# Fitting a nanobody to the helical surface of TacpC

How does a binder cover a greasy surface when charged and polar groups lie right beside it? Burying nonpolar side chains is favorable, but a polar group stripped of water needs a new partner. Our site, on the TacpC protein from Gammaproteobacteria, poses this problem: its helices display methionines and valines among serine, threonine and several charged residues.

The binder is a 120-residue nanobody, numbered sequentially along the chain rather than by an antibody scheme. Every structure and outcome here is a computed prediction, and none has been checked by experiment.

Target sequence: MNTVANIERSQVQRVVFDCIRQVIPTLQDHTFKQGESLAALGVNSMERVEVIVDILAALSLRMPMTETMPATNIDELIGLLHDRLNCS

Starting nanobody: QVQLQESGGGLVQAGGSLRLSCAASGRTISGYHVAWFRQTPGKEREFVAAITSSGDRTLYADSVKGRLTISRGNAKNTVSLQMNVLKPDDTAVYYCAAFDASERNFEFYWGQGTQVTVSS

Here is the predicted structure of the unmutated complex.
């Protein structure tokens, strides 16, 4: 039985990158690389809250933002979000 | 580490107002960004509002924009949430949470919550 909504990881990635660019305009033309973290890109903790709020809204994903805290980089964040969207 | 206690909740009629307060102890609130969240039974905590440690920026969920105002009272070691034009959908337990602007690892320090009930 397929009861899980299926969204591709690349679609989650697009939403995540778009939200980062909207909140941090200096990253508008940035090419995100494997393993990059928001902290290393100079994103402060308030900007991270704003990014995550926007991502969860854009994905219509009801999860506590605190469950995103284990992600140490953007790729891990995408993975956590992707897993939550496809595991219900 | 910072310890938080919310106050100011209660029962209010729709269209009414409440002012919530988040009092900090153990450390000053001035080194922390602060957010308010709310939770109804059976649902996850929902982001409501946040304010930077300096107070120069605020962020609001779309569902509360124009009705709720977050502010800092650093001299009193508090953060407040002024809630106006309350609706029954605003009924929830409200939590304040602090997070350190300088921490590499993102972590919230939570208060215990205060109940807000809006009757129609």
């Amino acid at each position: 039985m397929n009861t899980v909504a299926n969204i591709e990881r690349s679609q989650v990635q697009r939403v995540v990158f778009d939200c980062i660019r909207q909140v941090i305009p200096t990253l508008q033309d940035h090419t995100f690389k494997q393993g990059e973290s928001l902290a290393a890109l100079g994103v402060n903790s308030m900007e991270r809250v704003e990014v995550i709020v926007d991502i969860l809204a854009a994905l219509s994903l009801r999860m506590p933002m605190t469950e995103t805290m284990p992600a140490t980089n953007i790729d891990e964040l995408i993975g956590l979000l992707h897993d939550r969207l496809n595991c219900s | 580490q910072v310890q938080l206690q919310e106050s100011g909740g209660g029962l209010v009629q729709a269209g009414g107002s409440l002012r919530l307060s988040c009092a900090a102890s153990g450390r000053t609130i001035s080194g922390y960004h602060v957010a308010w969240f709310r939770q109804t039974p059976g649902k996850e905590r929902e982001f409501v509002a946040a304010i930077t440690s300096s107070g120069d920026r605020t962020l609001y969920a779309d569902s509360v924009k124009g009705r709720l105002t977050i502010s800092r009272g650093n001299a009193k070691n508090t953060v407040s949430l002024q809630m106006n034009v309350l609706k029954p959908d605003d009924t929830a337990v409200y939590y304040c949470a602090a997070f350190d602007a300088s921490e590499r690892n993102f972590e919230f320090y939570w208060g215990q919550g205060t109940q807000v009930t809006v009757s129609s």

At the start, all three binding loops (CDR1, CDR2 and CDR3) meet the target, as does part of the framework. Swaps are always in the nanobody, and each design is compared with the baseline, the best design up to that point.

## 1. A50N and F106I

A50, in CDR2, rests against target M46, while F106, in CDR3, lies across target S45, R48, V49 and M69. Swapping both is expected to weaken binding greatly. The model cannot place the variant reliably, so there are no new contacts to read. Crowding by asparagine or loss of the broad ring could be responsible.

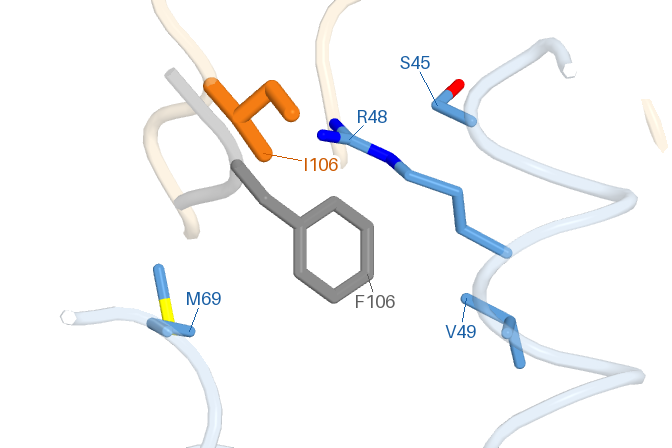
F106I laid onto the baseline pose beside target S45, R48, V49 and M69, with the old side chain gray, the new one orange and target residues blue. Dashes in these pictures mark polar contacts in a single prediction; only those that persist from model to model count as bonds in the text.

## 2. H33I and F108I

H33, in CDR1, hydrogen-bonds to target S45 and touches M46. F108, in CDR3, covers target M65 and T66. Modelled with the target, this variant is seemingly a weaker binder, and its position is uncertain. Isoleucine's side chain cannot hydrogen-bond and offers less surface than phenylalanine, so either swap may contribute.

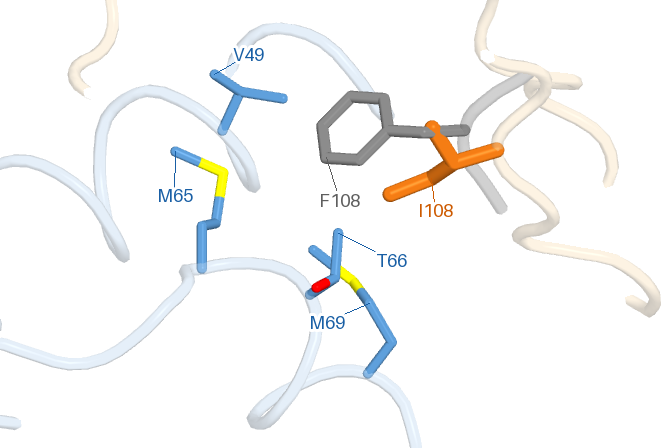
F108I with target V49, M65, T66 and M69.

## 3. I51Q and F106E

I51, in CDR2, only grazes target M46, and F106 spans target S45, R48, V49 and M69. The prediction for this pair: it seems to hurt binding badly. No dependable arrangement emerges. Glutamate brings a charge toward nonpolar surface, while glutamine may disturb the nanobody's own packing.

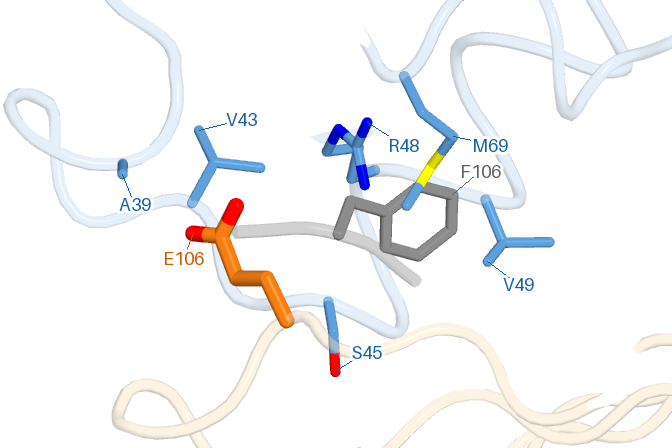
F106E with target A39, V43, S45, R48, V49 and M69.

## 4. H33N

H33 supplies a hydrogen bond to target S45 and leans on M46. H33N alone is expected to improve binding greatly, and it becomes the baseline.

N33 keeps the hydrogen bond but no longer presses on M46. A compact amide plausibly satisfies the serine with less crowding than a ring, although the contacts alone do not explain so large a gain.

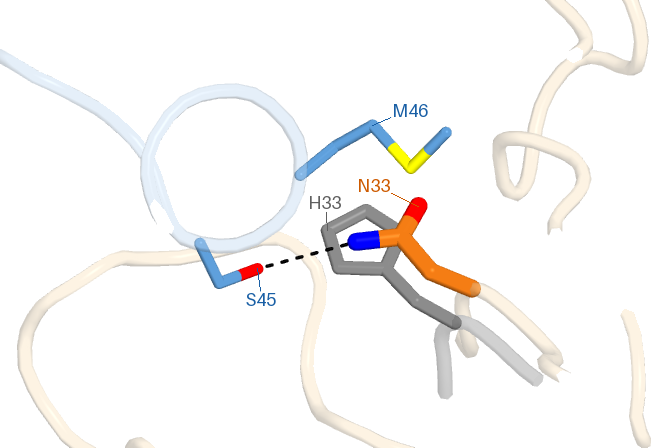
H33N with target S45 and M46.

## 5. E107Y and F108T

In CDR3, E107 now just brushes target M69, and its neighbor F108 lies on target M65 and T66. The modelled variant is seemingly a much weaker binder, with no trustworthy placement. Small, polar threonine probably replaces little of the ring's coverage, but the added tyrosine could also be at fault.

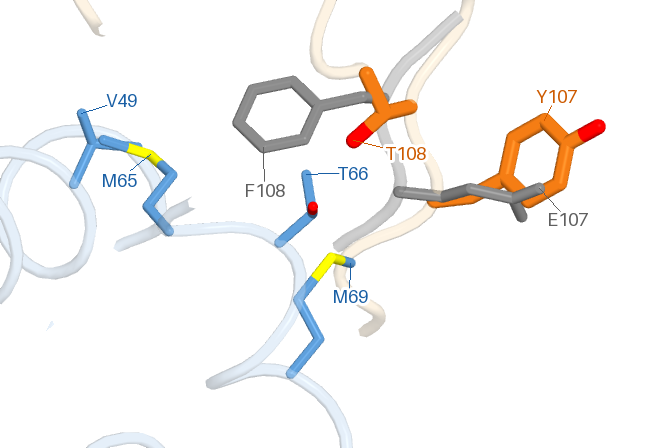
F108T and E107Y laid onto the baseline pose near target V49, M65, T66 and M69.

## 6. F99L and E103A

Both positions are in CDR3: F99 contacts target S45, M46 and V49, and E103 contacts target V43 and N44. In the prediction, these swaps seem to hurt binding severely.

L99 reaches only S45, and A103 makes no lasting contact. Elsewhere, nanobody E44 loses its salt bridge to target R84, and F108 leaves target M65. The shorter side chains apparently loosen the interface beyond their own neighborhood.

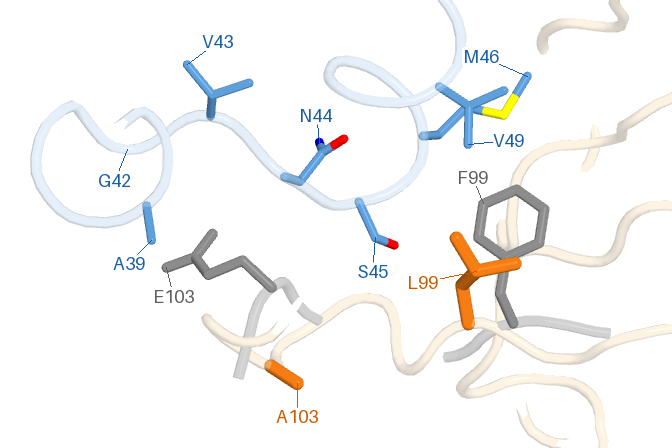
E103A and F99L with target A39, G42, V43, N44, S45, M46 and V49.

## 7. T52S and L59R

In CDR2, T52 touches target M46, and L59 sits against target E50 and V53. The pair is expected to improve binding, and both swaps enter the baseline.

S52 still touches M46. R59 retains leucine's contacts and adds salt bridges to target E50 and D54, while nanobody N33 and R57 settle against M46. Arginine suits this boundary chemically, with a hydrocarbon stem for the valine and a positive tip for the acids. It is the likelier source of the gain, though neither swap is tested alone.

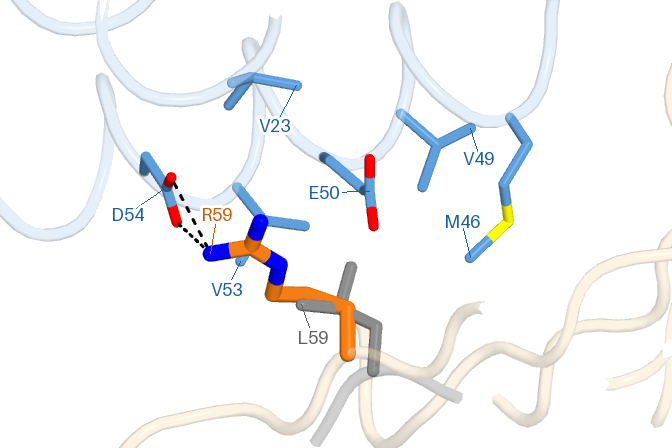
L59R with target V23, M46, V49, E50, V53 and D54.

## 8. S52L and F99Y

S52 adjoins target M46, and F99 meets target S45, M46 and V49. Modelled in complex, the variant is seemingly a far weaker binder, and it cannot be positioned with confidence. Both swaps add bulk near M46, where space may be short, and tyrosine's hydroxyl may lack a partner.

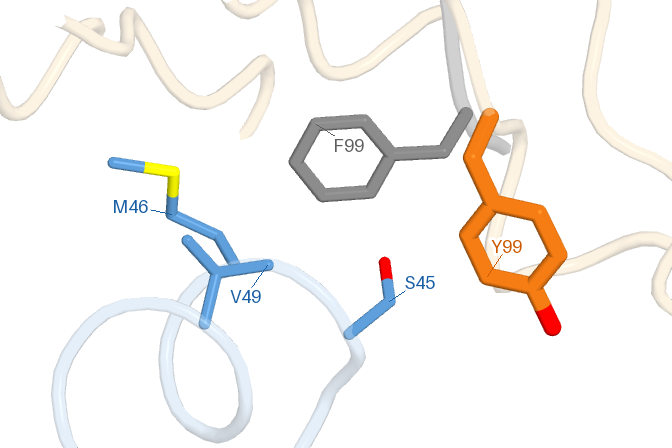
F99Y laid onto the baseline pose beside target S45, M46 and V49.

## 9. A50G and S52K

Nanobody A50 and S52 both border target M46. The computed verdict: swapping them seems to hurt binding greatly. The complex is too uncertain for its contacts to be read. Glycine removes a methyl group and lysine adds a long, charged chain, and either could spoil the fit around the methionine.

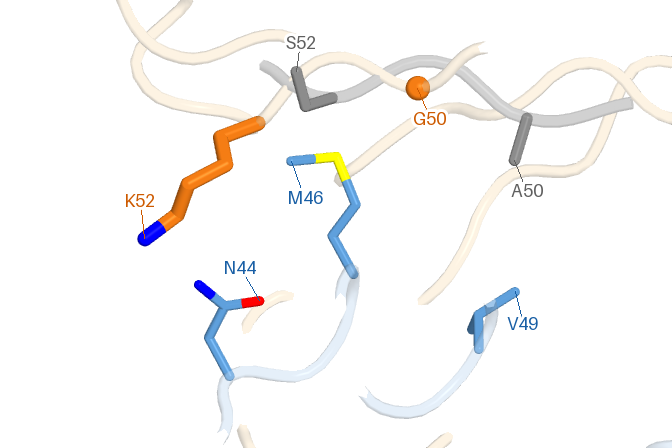
S52K and A50G with target N44, M46 and V49.

## 10. A101L and F106T

Within CDR3, A101 only skims target N44 and S45, whereas F106 covers target S45, R48, V49 and M69. Together the swaps are expected to improve binding, and both join the baseline.

L101 nestles against S45 and M69 and makes a backbone hydrogen bond to S45, while T106 keeps only M69. Nanobody E103 gains target A39. In exchange, D100 loses its backbone hydrogen bond to S45, F99 leaves S45, and F108 leaves target M65.

Leucine seems to take over part of the space the ring vacates. That could explain why F106 can be replaced here, unlike in designs 1 and 3, which retain A101.

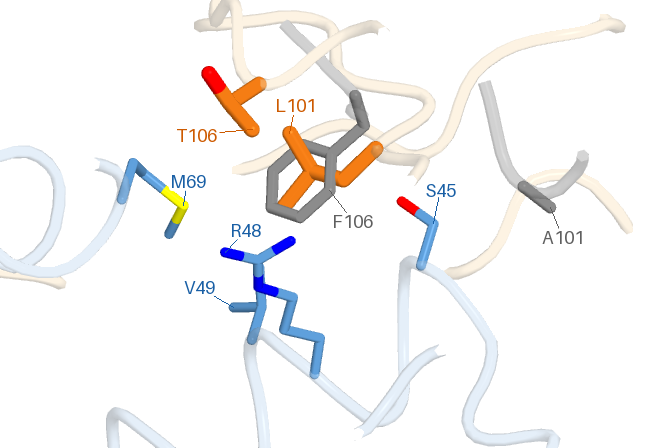
F106T and A101L with target S45, R48, V49 and M69.

## 11. S52A

S52 lies against target M46. Modelled with the target, the S52A variant is seemingly no different as a binder, so the baseline keeps serine.

A52 maintains the contact, and nanobody R57 gains a hydrogen bond to the backbone of target V23 and close contact with target E50, without net benefit. Small size appears to matter more at position 52 than the hydroxyl does.

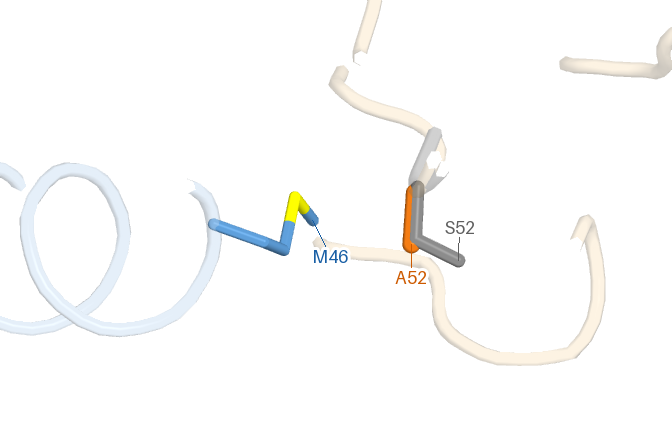
S52A with target M46.

## 12. N33H and L101A

N33 hydrogen-bonds to target S45 and touches M46, while L101 engages target S45 and M69. Restoring both starting residues is predicted to hurt binding badly.

H33 makes the same contacts as asparagine, but A101 has no stable hold on the target. T106 loses M69, and new contacts from F99 to target S45 and E103 to target N44 do not compensate. T106 may depend on the leucine, though design 4 suggests that histidine carries its own cost.

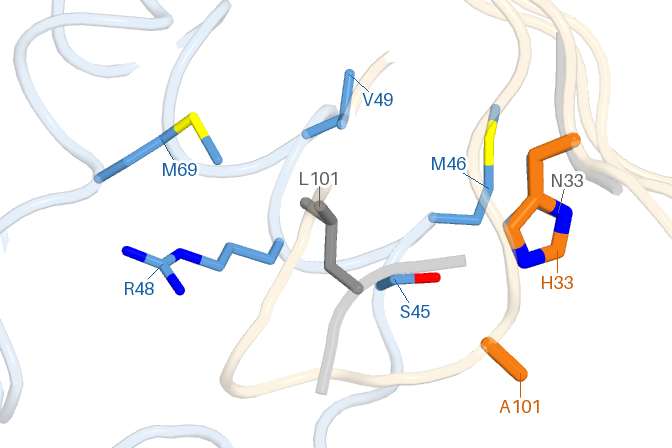
N33H and L101A with target S45, M46, R48, V49 and M69.

## 13. T58G and D100G

T58, in CDR2, has only slight contact with target M46, as does D100, in CDR3, with target S45. The two glycines are expected to weaken binding greatly, and no reliable complex results. Such marginal contacts do not explain the loss; extra backbone flexibility might.

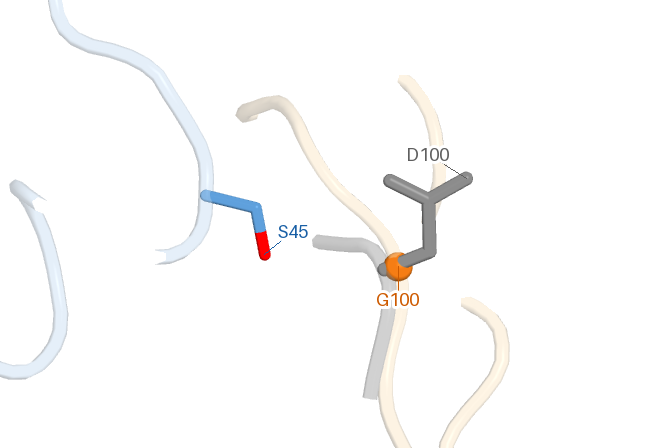
D100G laid onto the baseline pose near target S45.

## 14. S102N and F108L

In CDR3, S102 grazes target R48, and F108 now rests on target V49, T66 and M69. The modelled variant is seemingly a much weaker binder.

N102 still just grazes R48, but L108 retains only a faint touch on M69. The missing ring is the likelier cause, consistent with designs 2 and 5, although F108 is never swapped alone.

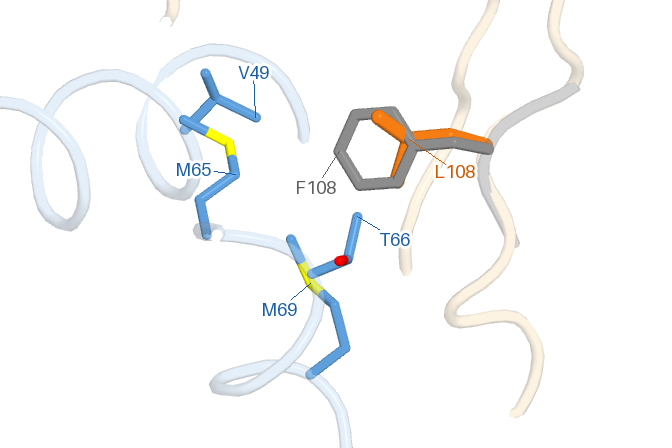
F108L with target V49, M65, T66 and M69.

## 15. A50S

Nanobody A50 presents its methyl group to target M46. The prediction for this single swap: it seems to hurt binding.

S50 still meets M46, and nanobody R57 gains contact with target E50. The likely cost is a hydroxyl buried against nonpolar surface. Alongside the asparagine and glycine variants, this suggests a space suited to a methyl group.

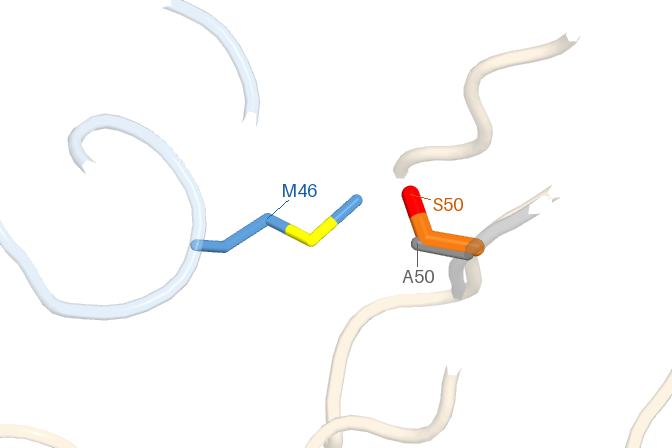
A50S with target M46.

## 16. N33S and F99W

N33 hydrogen-bonds to target S45 and contacts M46, while F99 covers target M46 and V49. These swaps are expected to weaken binding greatly.

S33 hardly reaches S45 or M46, and W99 trades M46 for S45 while keeping V49. L101 loses its backbone hydrogen bond to S45, and E103 leaves target A39. Serine is probably too short, and tryptophan may push CDR3 out of place.

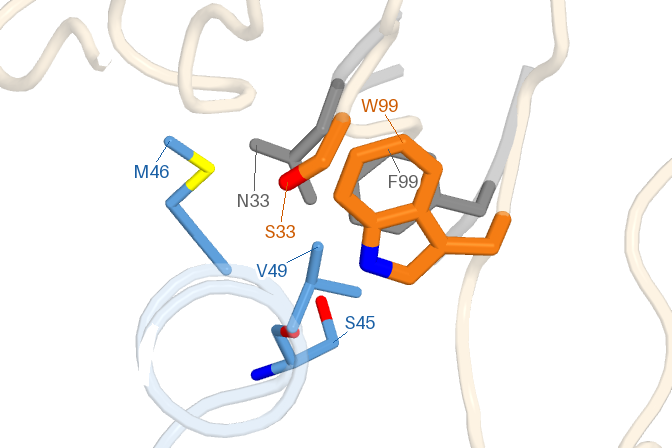
F99W and N33S with target S45, M46 and V49.

## 17. N33I and D100M

N33 bonds to target S45 and touches M46, whereas D100 only brushes S45. Modelled in complex, the variant is seemingly a far weaker binder.

I33 touches both target residues without a hydrogen bond, and M100 finds no consistent partner. Nanobody A50 and F99 both lose M46. R57 gains a salt bridge to target E47 and R59 gains contact with target V53, but these apparently cannot offset the disruption around S45 and M46.

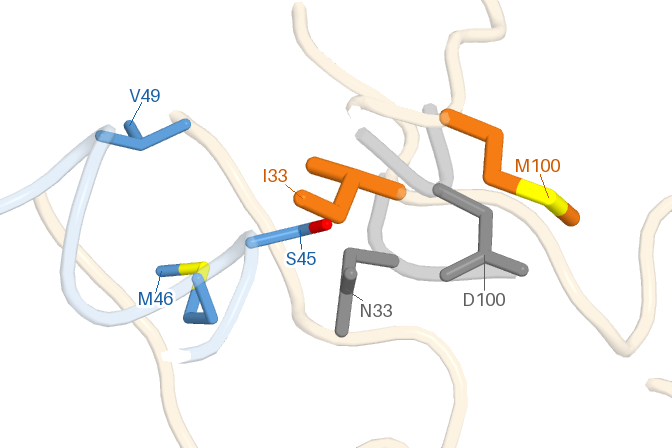
N33I and D100M with target S45, M46 and V49.

## What this target wants

The best design overall is design 10, carrying H33N, T52S, L59R, A101L and F106T. Its modelled interface is confident, and its predicted binding is far better than that of the starting nanobody.

Final nanobody: QVQLQESGGGLVQAGGSLRLSCAASGRTISGYNVAWFRQTPGKEREFVAAISSSGDRTRYADSVKGRLTISRGNAKNTVSLQMNVLKPDDTAVYYCAAFDLSERNTEFYWGQGTQVTVSS

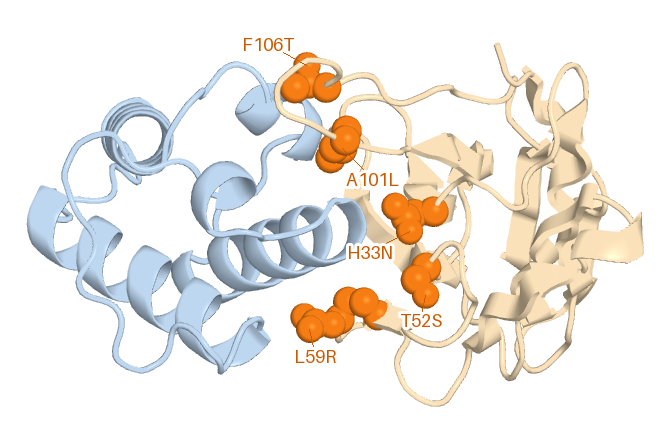
The whole final complex, with the target pale blue, the nanobody pale orange and side chains that differ from the start as orange spheres.

The predictions favor a close fit around target S45 and M46: asparagine at nanobody position 33 to hydrogen-bond with the serine, and alanine at 50, serine or alanine at 52 and phenylalanine at 99 to enclose the methionine. At the acidic edge, they favor nanobody R57 and R59 facing target E50, with R59 also reaching D54.

Over target V49, T66 and M69, they favor keeping F108, with the L101 and T106 pair also meeting M69 and L101 holding S45. Framework F37, F47 and W110 cover target V53, M65 and T66, though these positions remain untested.

The clearest things to avoid are a hydroxyl at position 50 and a return to histidine at 33. Paired swaps also caution against bulk at 52, smaller side chains at 108, replacing F99 or D100, removing F106 while 101 remains alanine, and introducing glycine into these loops.